Mutations in an antibody Fv against an SCP2 domain-containing protein

The target, an SCP2 domain-containing protein from Alcaligenaceae: MIDMLWRETLMLKVNTDERLVWRGRHLSTSFLLQVDQAEYVIQISAGRIATVKKGPFPIADWVFALRASEAAWLEFLKPLPKPGFHDVMAMLKLKQLKMEGDLYPLMSHLLYFKDVLASVRRCEVAV

The starting antibody Fv: VH: EVQLVESGGGLVKPGGSLRLSCAASGFTISDYPTHWVRQTPEKRLEWVATINPEQGYTYFPDSVKGRFTISRDNAKNSLYLQMNSLRAEDTAVYYCARDNYDPDYKRSYGMDVWGQGTTVTVSS VL: DIVMTQTPLSLSVTPGQPASISCKSSQRLDYNMGPTDLNWYLQKPGQSPQLLIYYASKRASGVPDRFSGSGSGTDFTLKISRVEAEDVGVYYCMQSGDIPLTFGGGTKVEIK

In silico complex, binder last:
């Protein structure tokens, strides 16, 4: 379920990937990830996921937000997403995702964030 | 004056252990990313370990992972490299280095302070 | 691992003449919108390495303006506009965008 991917699997996948954590070593920030009406605030400390908290959040305490429908996130999370759903910039261009807030942390570490969000994709079946 | 001074090098047999020390002066060691970099007899530079500021997260190449550990003692303002299961290919001059780090932007600008180096020889 | 390839291996220069050193990476170093994590170091004879250039093109504090760095993607260059006797040593490029951190093999610069 998508809730478990964001709340639990994300932290495990990111924090055990030493190369990914290194690429985020200069980044400490917070961002909102919204799936339909469900909201998650993700705290990053020096490239590691420190916390993931599920909403609602009556007071906004995040630097930037990524907002999309569950359908859009489910397509993004496929091992081989359709063109236009393969990363957040493509989804933004197709108006399937909205960005708001101070986007400097996102843009200065764009490949890091692309890999963080993709870390919970299902691997293609190899066995 | 900002300075790093390594010590603890020497001759050791394969499979042995050695602990290198790096004394920092003129700055607080826990405020900067700090590294161990070695120079082989062939004059190649190889990164060996990093410890980040504050949180103390550590990073290693696969060649030393599981054998080497990096640590610091903030009370002594010192950086350490514990080397276990030493191999002939670990023979090198070992430098400690400070990364030039901007606390406002939280970014590194390269290794701006290096020690003089300490020699480790792993030989039968 | 990102392999850093330097050319030439050695360079013999008449004092006052320019020098140019190439560093090529096996993968792009500019895939973020942030700075390129490519540094140049000089190791003078009998000394520890010293930082010359960071972010591919920025001179470190105290580095003379005859040193300049350039490049993007996989191709980077260090130029010395007029080589002086104090510039003798081995020059290394290094990338810190990915672990393991990797150095080039070095370029020895000598005076004719």
């Amino acid at each position: 379920m998508i809730d478990m991917l964001w709340r639990e699997t994300l932290m495990l996948k990111v924090n055990t990937d030493e190369r990914l954590v290194w690429r985020g070593r200069h980044l400490s920030t917070s961002f909102l990830l919204q799936v339909d009406q469900a909201e998650y605030v993700i705290q990053i400390s020096a490239g590691r996921i420190a916390t993931v908290k599920k909403g609602p959040f009556p007071i906004a305490d995040w630097v930037f937000a990524l907002r999309a429908s569950e359908a859009a996130w489910l397509e993004f999370l496929k091992p081989l997403p359709k063109p236009g759903f393969h990363d957040v910039m493509a989804m933004l261009k197709l108006k399937q995702l909205k960005m708001e807030g101070d986007l400097y942390p996102l843009m200065s570490h764009l490949l890091y964030f692309k890999d963080v969000l993709a870390s919970v994709r299902r691997c293609e079946v190899a066995v | 004056e900002v300075q790093l001074v390594e010590s603890g090098g020497g001759l050791v047999k394969p499979g042995g252990s050695l602990r290198l020390s790096c004394a920092a002066s003129g700055f607080t060691i826990s405020d900067y990313p700090t590294h161990w970099v070695r120079q082989t007899p062939e004059k190649r530079l190889e990164w060996v370990a990093t410890i980040n500021p504050e949180q103390g997260y550590t990073y290693f190449p696969d060649s030393v992972k599981g054998r080497f550990t990096i640590s610091r003692d903030n009370a002594k303002n010192s950086l350490y490299l514990q080397m276990n299961s030493l191999r002939a290919e670990d023979t090198a001059v070992y430098y400690c280095a400070r990364d030039n780090y901007d606390p406002d932007y939280k970014r590194s600008y390269g290794m701006d302070v290096w020690g003089q180096g300490t020699t480790v020889t792993v030989s039968s | 691992d990102i392999v850093m390839t330097q050319t030439p291996l050695s360079l013999s220069v008449t004092p006052g003449q320019p020098a140019s050193i190439s560093c090529k990476s096996s993968q792009r170093l500019d895939y973020n919108m942030g700075p390129t994590d490519l540094n140049w170091y000089l190791q003078k004879p009998g000394q520890s390495p010293q930082l010359l250039i960071y972010y591919a093109s920025k001179r470190a504090s105290g580095v003379p303006d005859r040193f300049s760095g350039s490049g993007s993607g996989t191709d980077f260059t260090l130029k010395i506009s007029r080589v002086e006797a104090e510039d003798v040593g081995v020059y290394y490029c290094m990338q810190s965008g990915d672990i393991p951190l990797t150095f080039g093999g070095g370029t020895k610069v000598e005076i004719k």

The site comprised helical residues E18, R19, V21, W22 and R23, loop residues R25 and H26, strand residue R48, and a mostly helical stretch from Y104 to L111. Target residues carry no prefix, while H: and L: mark the binder's heavy and light chains, each numbered sequentially. All structures and binding effects here were predicted by a model, and none is an experimental finding.

The first variant, L:N32→D with L:T36→I in CDR-L1, was predicted to bind more tightly than the start. Neither original residue had a steady target contact. The pose shifted, L:D32 settled against S108, H109 and L110, and L:M33 gained a backbone-to-backbone hydrogen bond with M107. L:I36 made no lasting contact but may have influenced the loop's shape, so neither mutation could take sole credit. Both entered the baseline, meaning the best design so far.

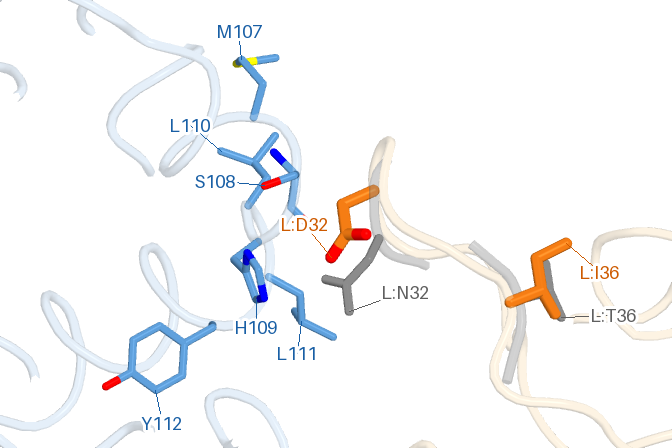
L:N32→D and L:T36→I near M107 through Y112, with old side chains gray, new ones orange and target residues blue. Each close-up shows one of several predicted models, with close polar atoms joined by dashes; a bond that most other predictions lack is treated as absent in the text.

With H:Y59→I in CDR-H2 and H:S108→I in CDR-H3, the binder was expected to underperform the baseline. H:I59 still met W22 and also reached E18, while H:I108 kept the backbone hydrogen bond to H26. These contacts did not explain the decline, though an aromatic ring may suit W22 better than a branched side chain.

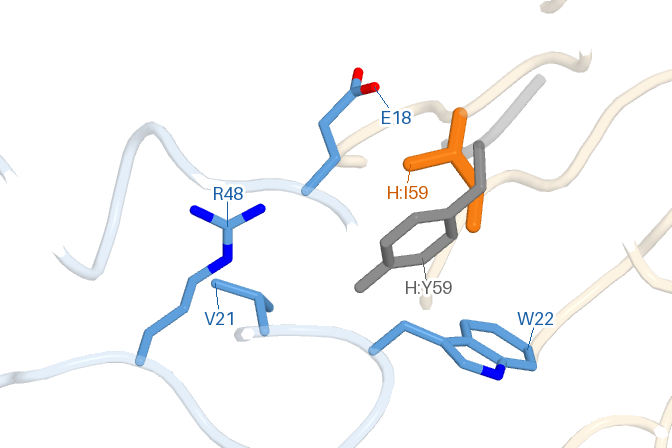
H:Y59→I beside E18, V21, W22 and R48.

L:P100→W with L:L101→F, both in CDR-L3, came out far behind the baseline in the prediction. The proline had grazed R19, and the leucine had rested against W22. The variant could not be placed reliably, so its contacts were unknown. Two larger rings may have crowded the site, or losing proline may have reshaped the loop.

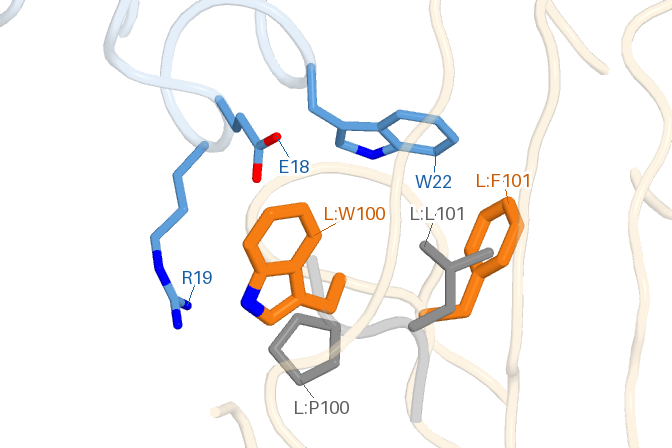
L:P100→W and L:L101→F laid onto the earlier design's pose, with E18, R19 and W22.

The variant combining H:G110→A in CDR-H3 with L:M33→F in CDR-L1 was judged worse in computed binding. L:F33 still lay against M107 but lacked methionine's backbone hydrogen bond, and L:D32 left L110. Heavy position 110 made no steady contact in either form, yet its neighbours rearranged: H:R107 replaced H:S108 as the hydrogen-bonding partner of H26, and H:Y109 reached W22 and R25. Either loop could have caused the loss.

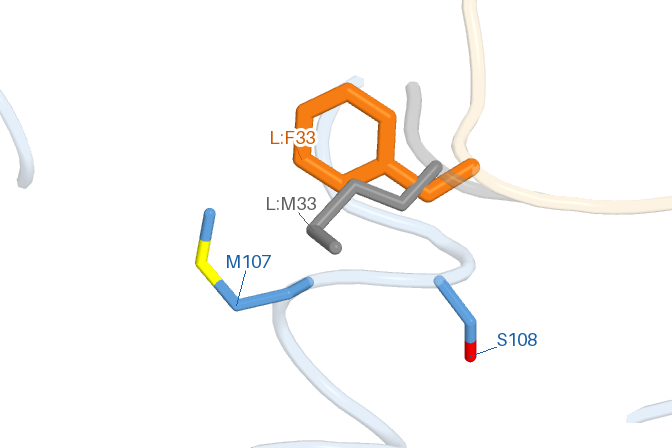
L:M33→F beside the target's M107 and S108.

H:P33→E in CDR-H1 was predicted to make binding far tighter. Proline had made no steady contact, whereas glutamate lay against R25 and formed a salt bridge with it. R25 gave up a salt bridge with L:D37 and a hydrogen bond with the backbone of L:S96, suggesting that the new carboxylate was a better-placed partner for its positive charge. This lone mutation joined the baseline.

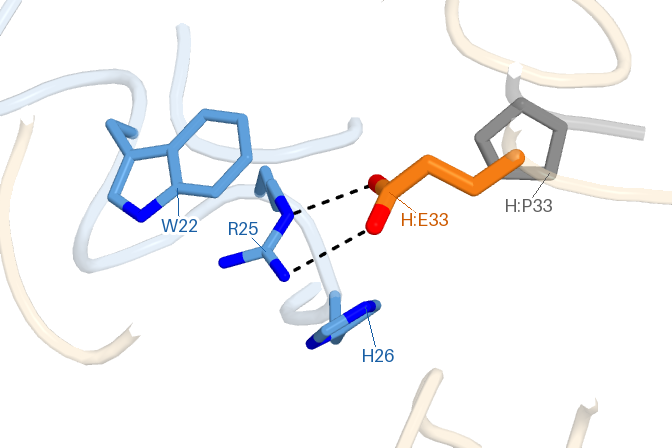
H:P33→E beside W22, R25 and H26.

With L:S96→V and L:D98→E in CDR-L3, the binder was expected to track the baseline closely. Valine kept the hydrogen bond to W22, which used the backbone and needed no serine hydroxyl. L:D98 had bridged both R19 and R23; glutamate held only R23, while L:D1 picked up R19. Both arginines thus remained paired, plausibly explaining the tie. Neither mutation was kept.

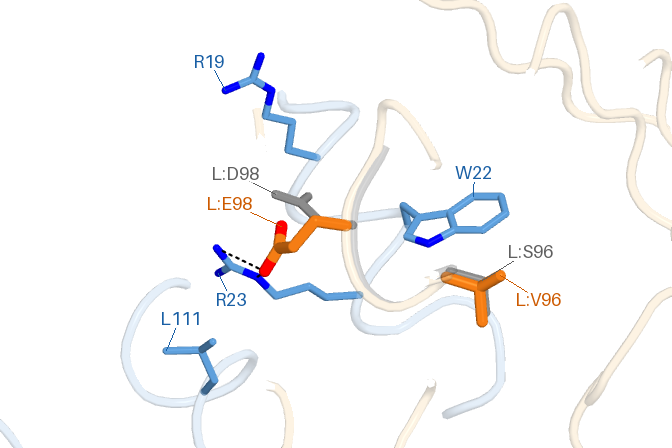
L:D98→E and L:S96→V with R19, W22, R23 and L111.

L:I99→P in CDR-L3 fell behind the baseline in the model. Isoleucine had spanned E18, R19 and W22, but proline reached only the latter two. New packing of H:W47 against W22 and H:S108 against H26 did not compensate. Proline's shorter reach or constrained backbone probably fitted this helix face less well.

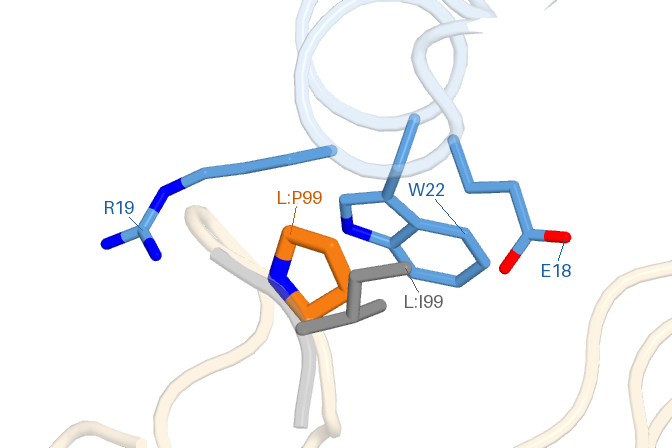
L:I99→P beside E18, R19 and W22.

The pairing of H:Q55→T in CDR-H2 with H:R107→P in CDR-H3 was judged worse in predicted binding. The first mutation removed only a glancing contact with A46. The second reduced packing against H26 to a light touch, and neighbouring H:S108 lost its backbone hydrogen bond to that histidine. Proline restricts backbone geometry, making it the likelier cause, although it was not tested alone.

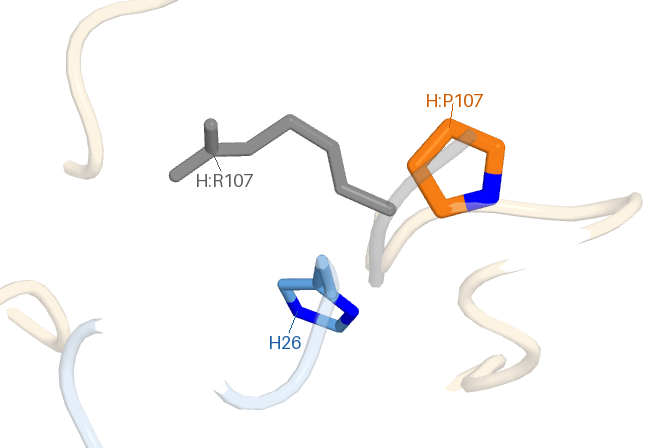
H:R107→P beside the target's H26.

H:N52→D in CDR-H2 with L:D32→N in CDR-L1 tightened predicted binding. L:D32 had only rested against the target, whereas the restored asparagine hydrogen-bonded to the backbone of S108, L110 and L111. An amide can donate hydrogen bonds to carbonyls, which a charged aspartate cannot. Heavy position 52 made no steady contact before or after, though added negative charge might suit this arginine-rich site. Their contributions were not separated, and both entered the baseline.

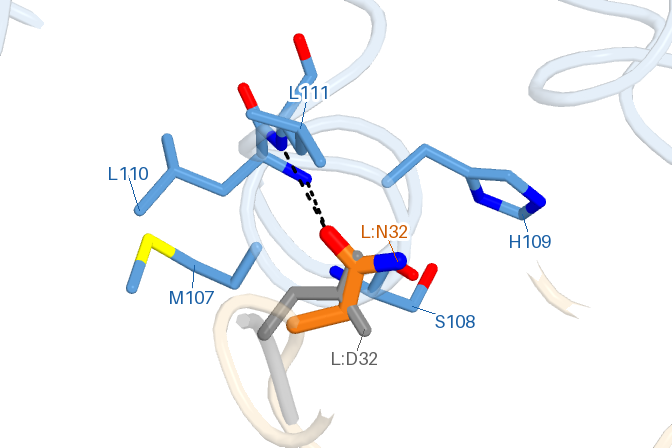
L:D32→N alongside target residues M107 through L111.

With H:T50→K in CDR-H2, the binder was expected to underperform the baseline by a wide margin. Lysine preserved threonine's contact with W22 but put a positive charge near R25, and the H:E33 salt bridge disappeared. H:R107 also ended up near R25, while L:N32 lost its bond to S108 and L:M33 left Y104. Repulsion probably outweighed the recovered hydrogen bond between L:S96 and R25.

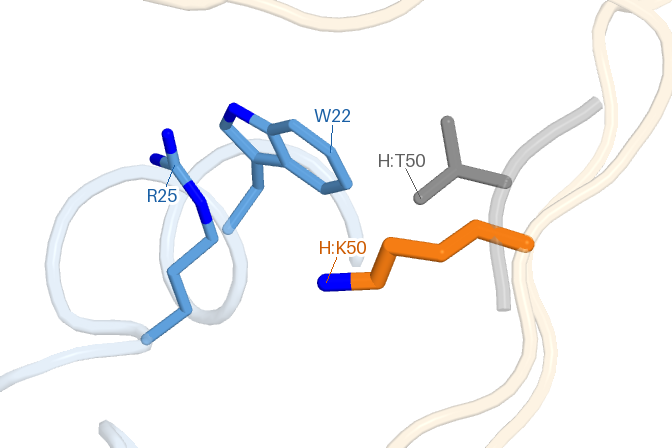
H:T50→K beside W22 and R25.

L:S96→V with L:D98→W came out behind the baseline in the prediction. Valine again kept the backbone bond to W22. Tryptophan lay against R23 and L111 but could not replace aspartate's salt bridge to R23. L:N32 lost its bond to S108, although H:D62 gained a bridge to R19. Since valine had been tolerated alongside glutamate, exchanging the acid for a bulky ring was the more probable cause.

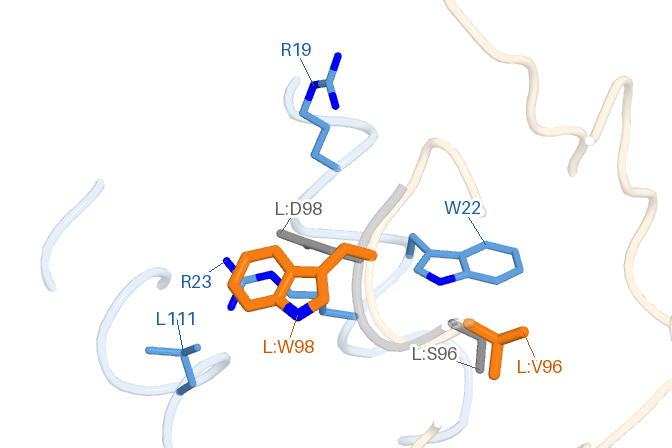
L:D98→W and L:S96→V with R19, W22, R23 and L111.

The variant carrying H:Y59→D in CDR-H2 and H:Y105→F in CDR-H3 was judged far worse in computed binding. H:Y59 had leaned on W22, while H:Y105 had only brushed Y104. No dependable pose emerged to explain the result. Aspartate would offer W22 little nonpolar surface and might repel E18; the earlier isoleucine variant was also consistent with a preference for the ring.

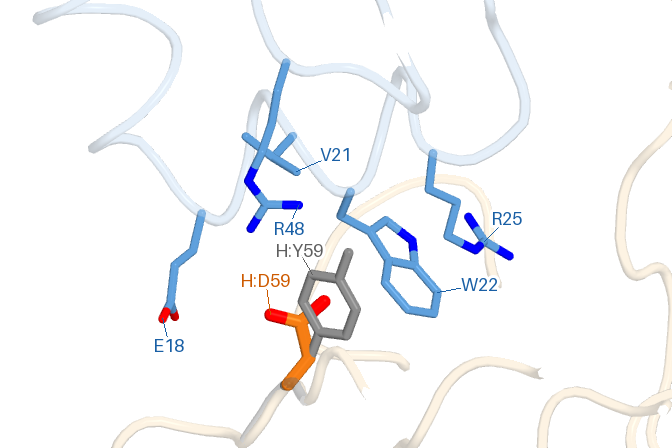
H:Y59→D laid onto the earlier design's pose, with E18, V21, W22, R25 and R48.

H:E33→M in CDR-H1 with H:K106→L in CDR-H3 was predicted to loosen binding greatly. Methionine touched W22 and R25 but had no charge for a salt bridge. H:K106 had skimmed H26, whereas leucine met Y104 and H109 and made a backbone hydrogen bond to the latter. Its loop gained other contacts, but H:R107 and H:S108 lost theirs with H26, and L:N32 lost its bond to S108. The missing salt bridge probably mattered, though the rearranged loop may have shared the blame.

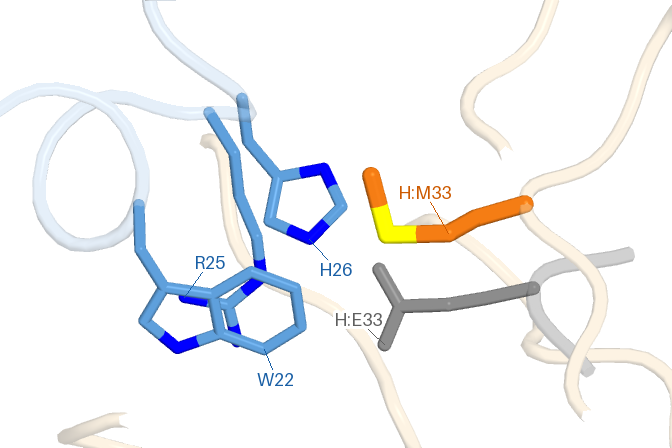
H:E33→M beside W22, R25 and H26.

With H:Y105→H in CDR-H3 and L:N32→R in CDR-L1, the binder was expected to fall far short of the baseline. The histidine lost only a faint contact with Y104. The arginine kept none of asparagine's packing or hydrogen bonds, and L:M33 lost its backbone bond to M107. A long, charged side chain probably could not fit where the small amide had sat.

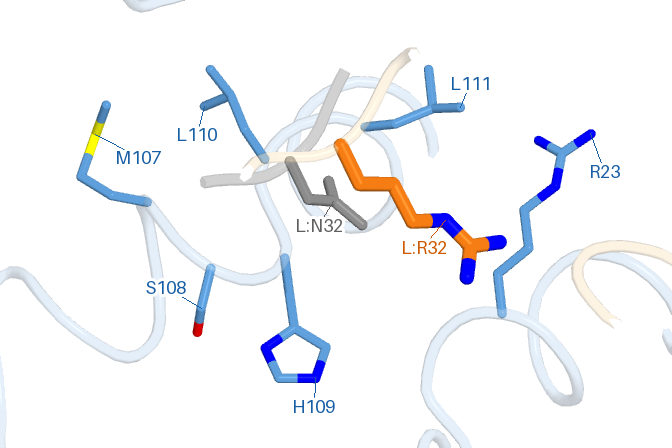
L:N32→R with target residues R23 and M107 through L111.

The best design overall carried H:P33→E, H:N52→D and L:T36→I, with L:N32 back as it began. It had a confidently modelled interface and was predicted to bind far better than the start.

Its sequence: VH: EVQLVESGGGLVKPGGSLRLSCAASGFTISDYETHWVRQTPEKRLEWVATIDPEQGYTYFPDSVKGRFTISRDNAKNSLYLQMNSLRAEDTAVYYCARDNYDPDYKRSYGMDVWGQGTTVTVSS VL: DIVMTQTPLSLSVTPGQPASISCKSSQRLDYNMGPIDLNWYLQKPGQSPQLLIYYASKRASGVPDRFSGSGSGTDFTLKISRVEAEDVGVYYCMQSGDIPLTFGGGTKVEIK

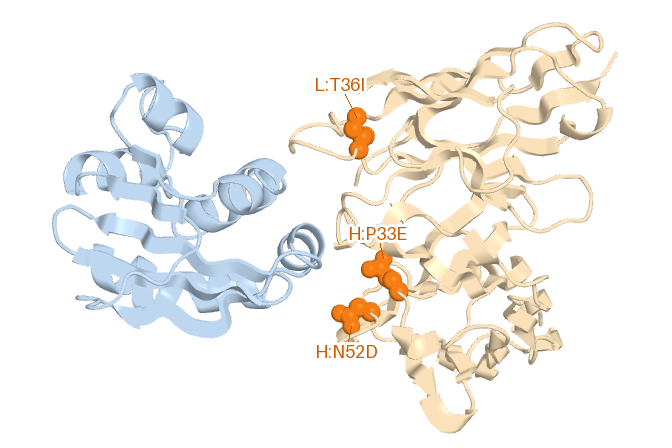
The final complex, with the target pale blue, the binder pale orange and side chains that differ from the start as orange spheres.

The predictions favored acidic partners for the target's arginines. H:E33 against R25 had the clearest support, as the only gain traced to a single mutation. At light position 98, either aspartate or glutamate paired with R23. Framework salt bridges joined L:D1 to R19 and H:K65 to E18, though neither binder residue was varied.

Around W22, the predictions favored uncharged packing from aromatic H:Y59, small H:T50, and aliphatic L:I99 and L:L101. They also favored hydrogen bonds involving backbone: a small amide at L:N32 for S108, L110 and L111, and loop shapes that held L:M33 to M107 and H:S108 to H26. They argued against positive charge near R25 and proline at light position 99. Less certainly, because the mutations came in pairs, they also disfavored proline at heavy position 107, arginine at light position 32, and added aromatic bulk in the light-chain loops.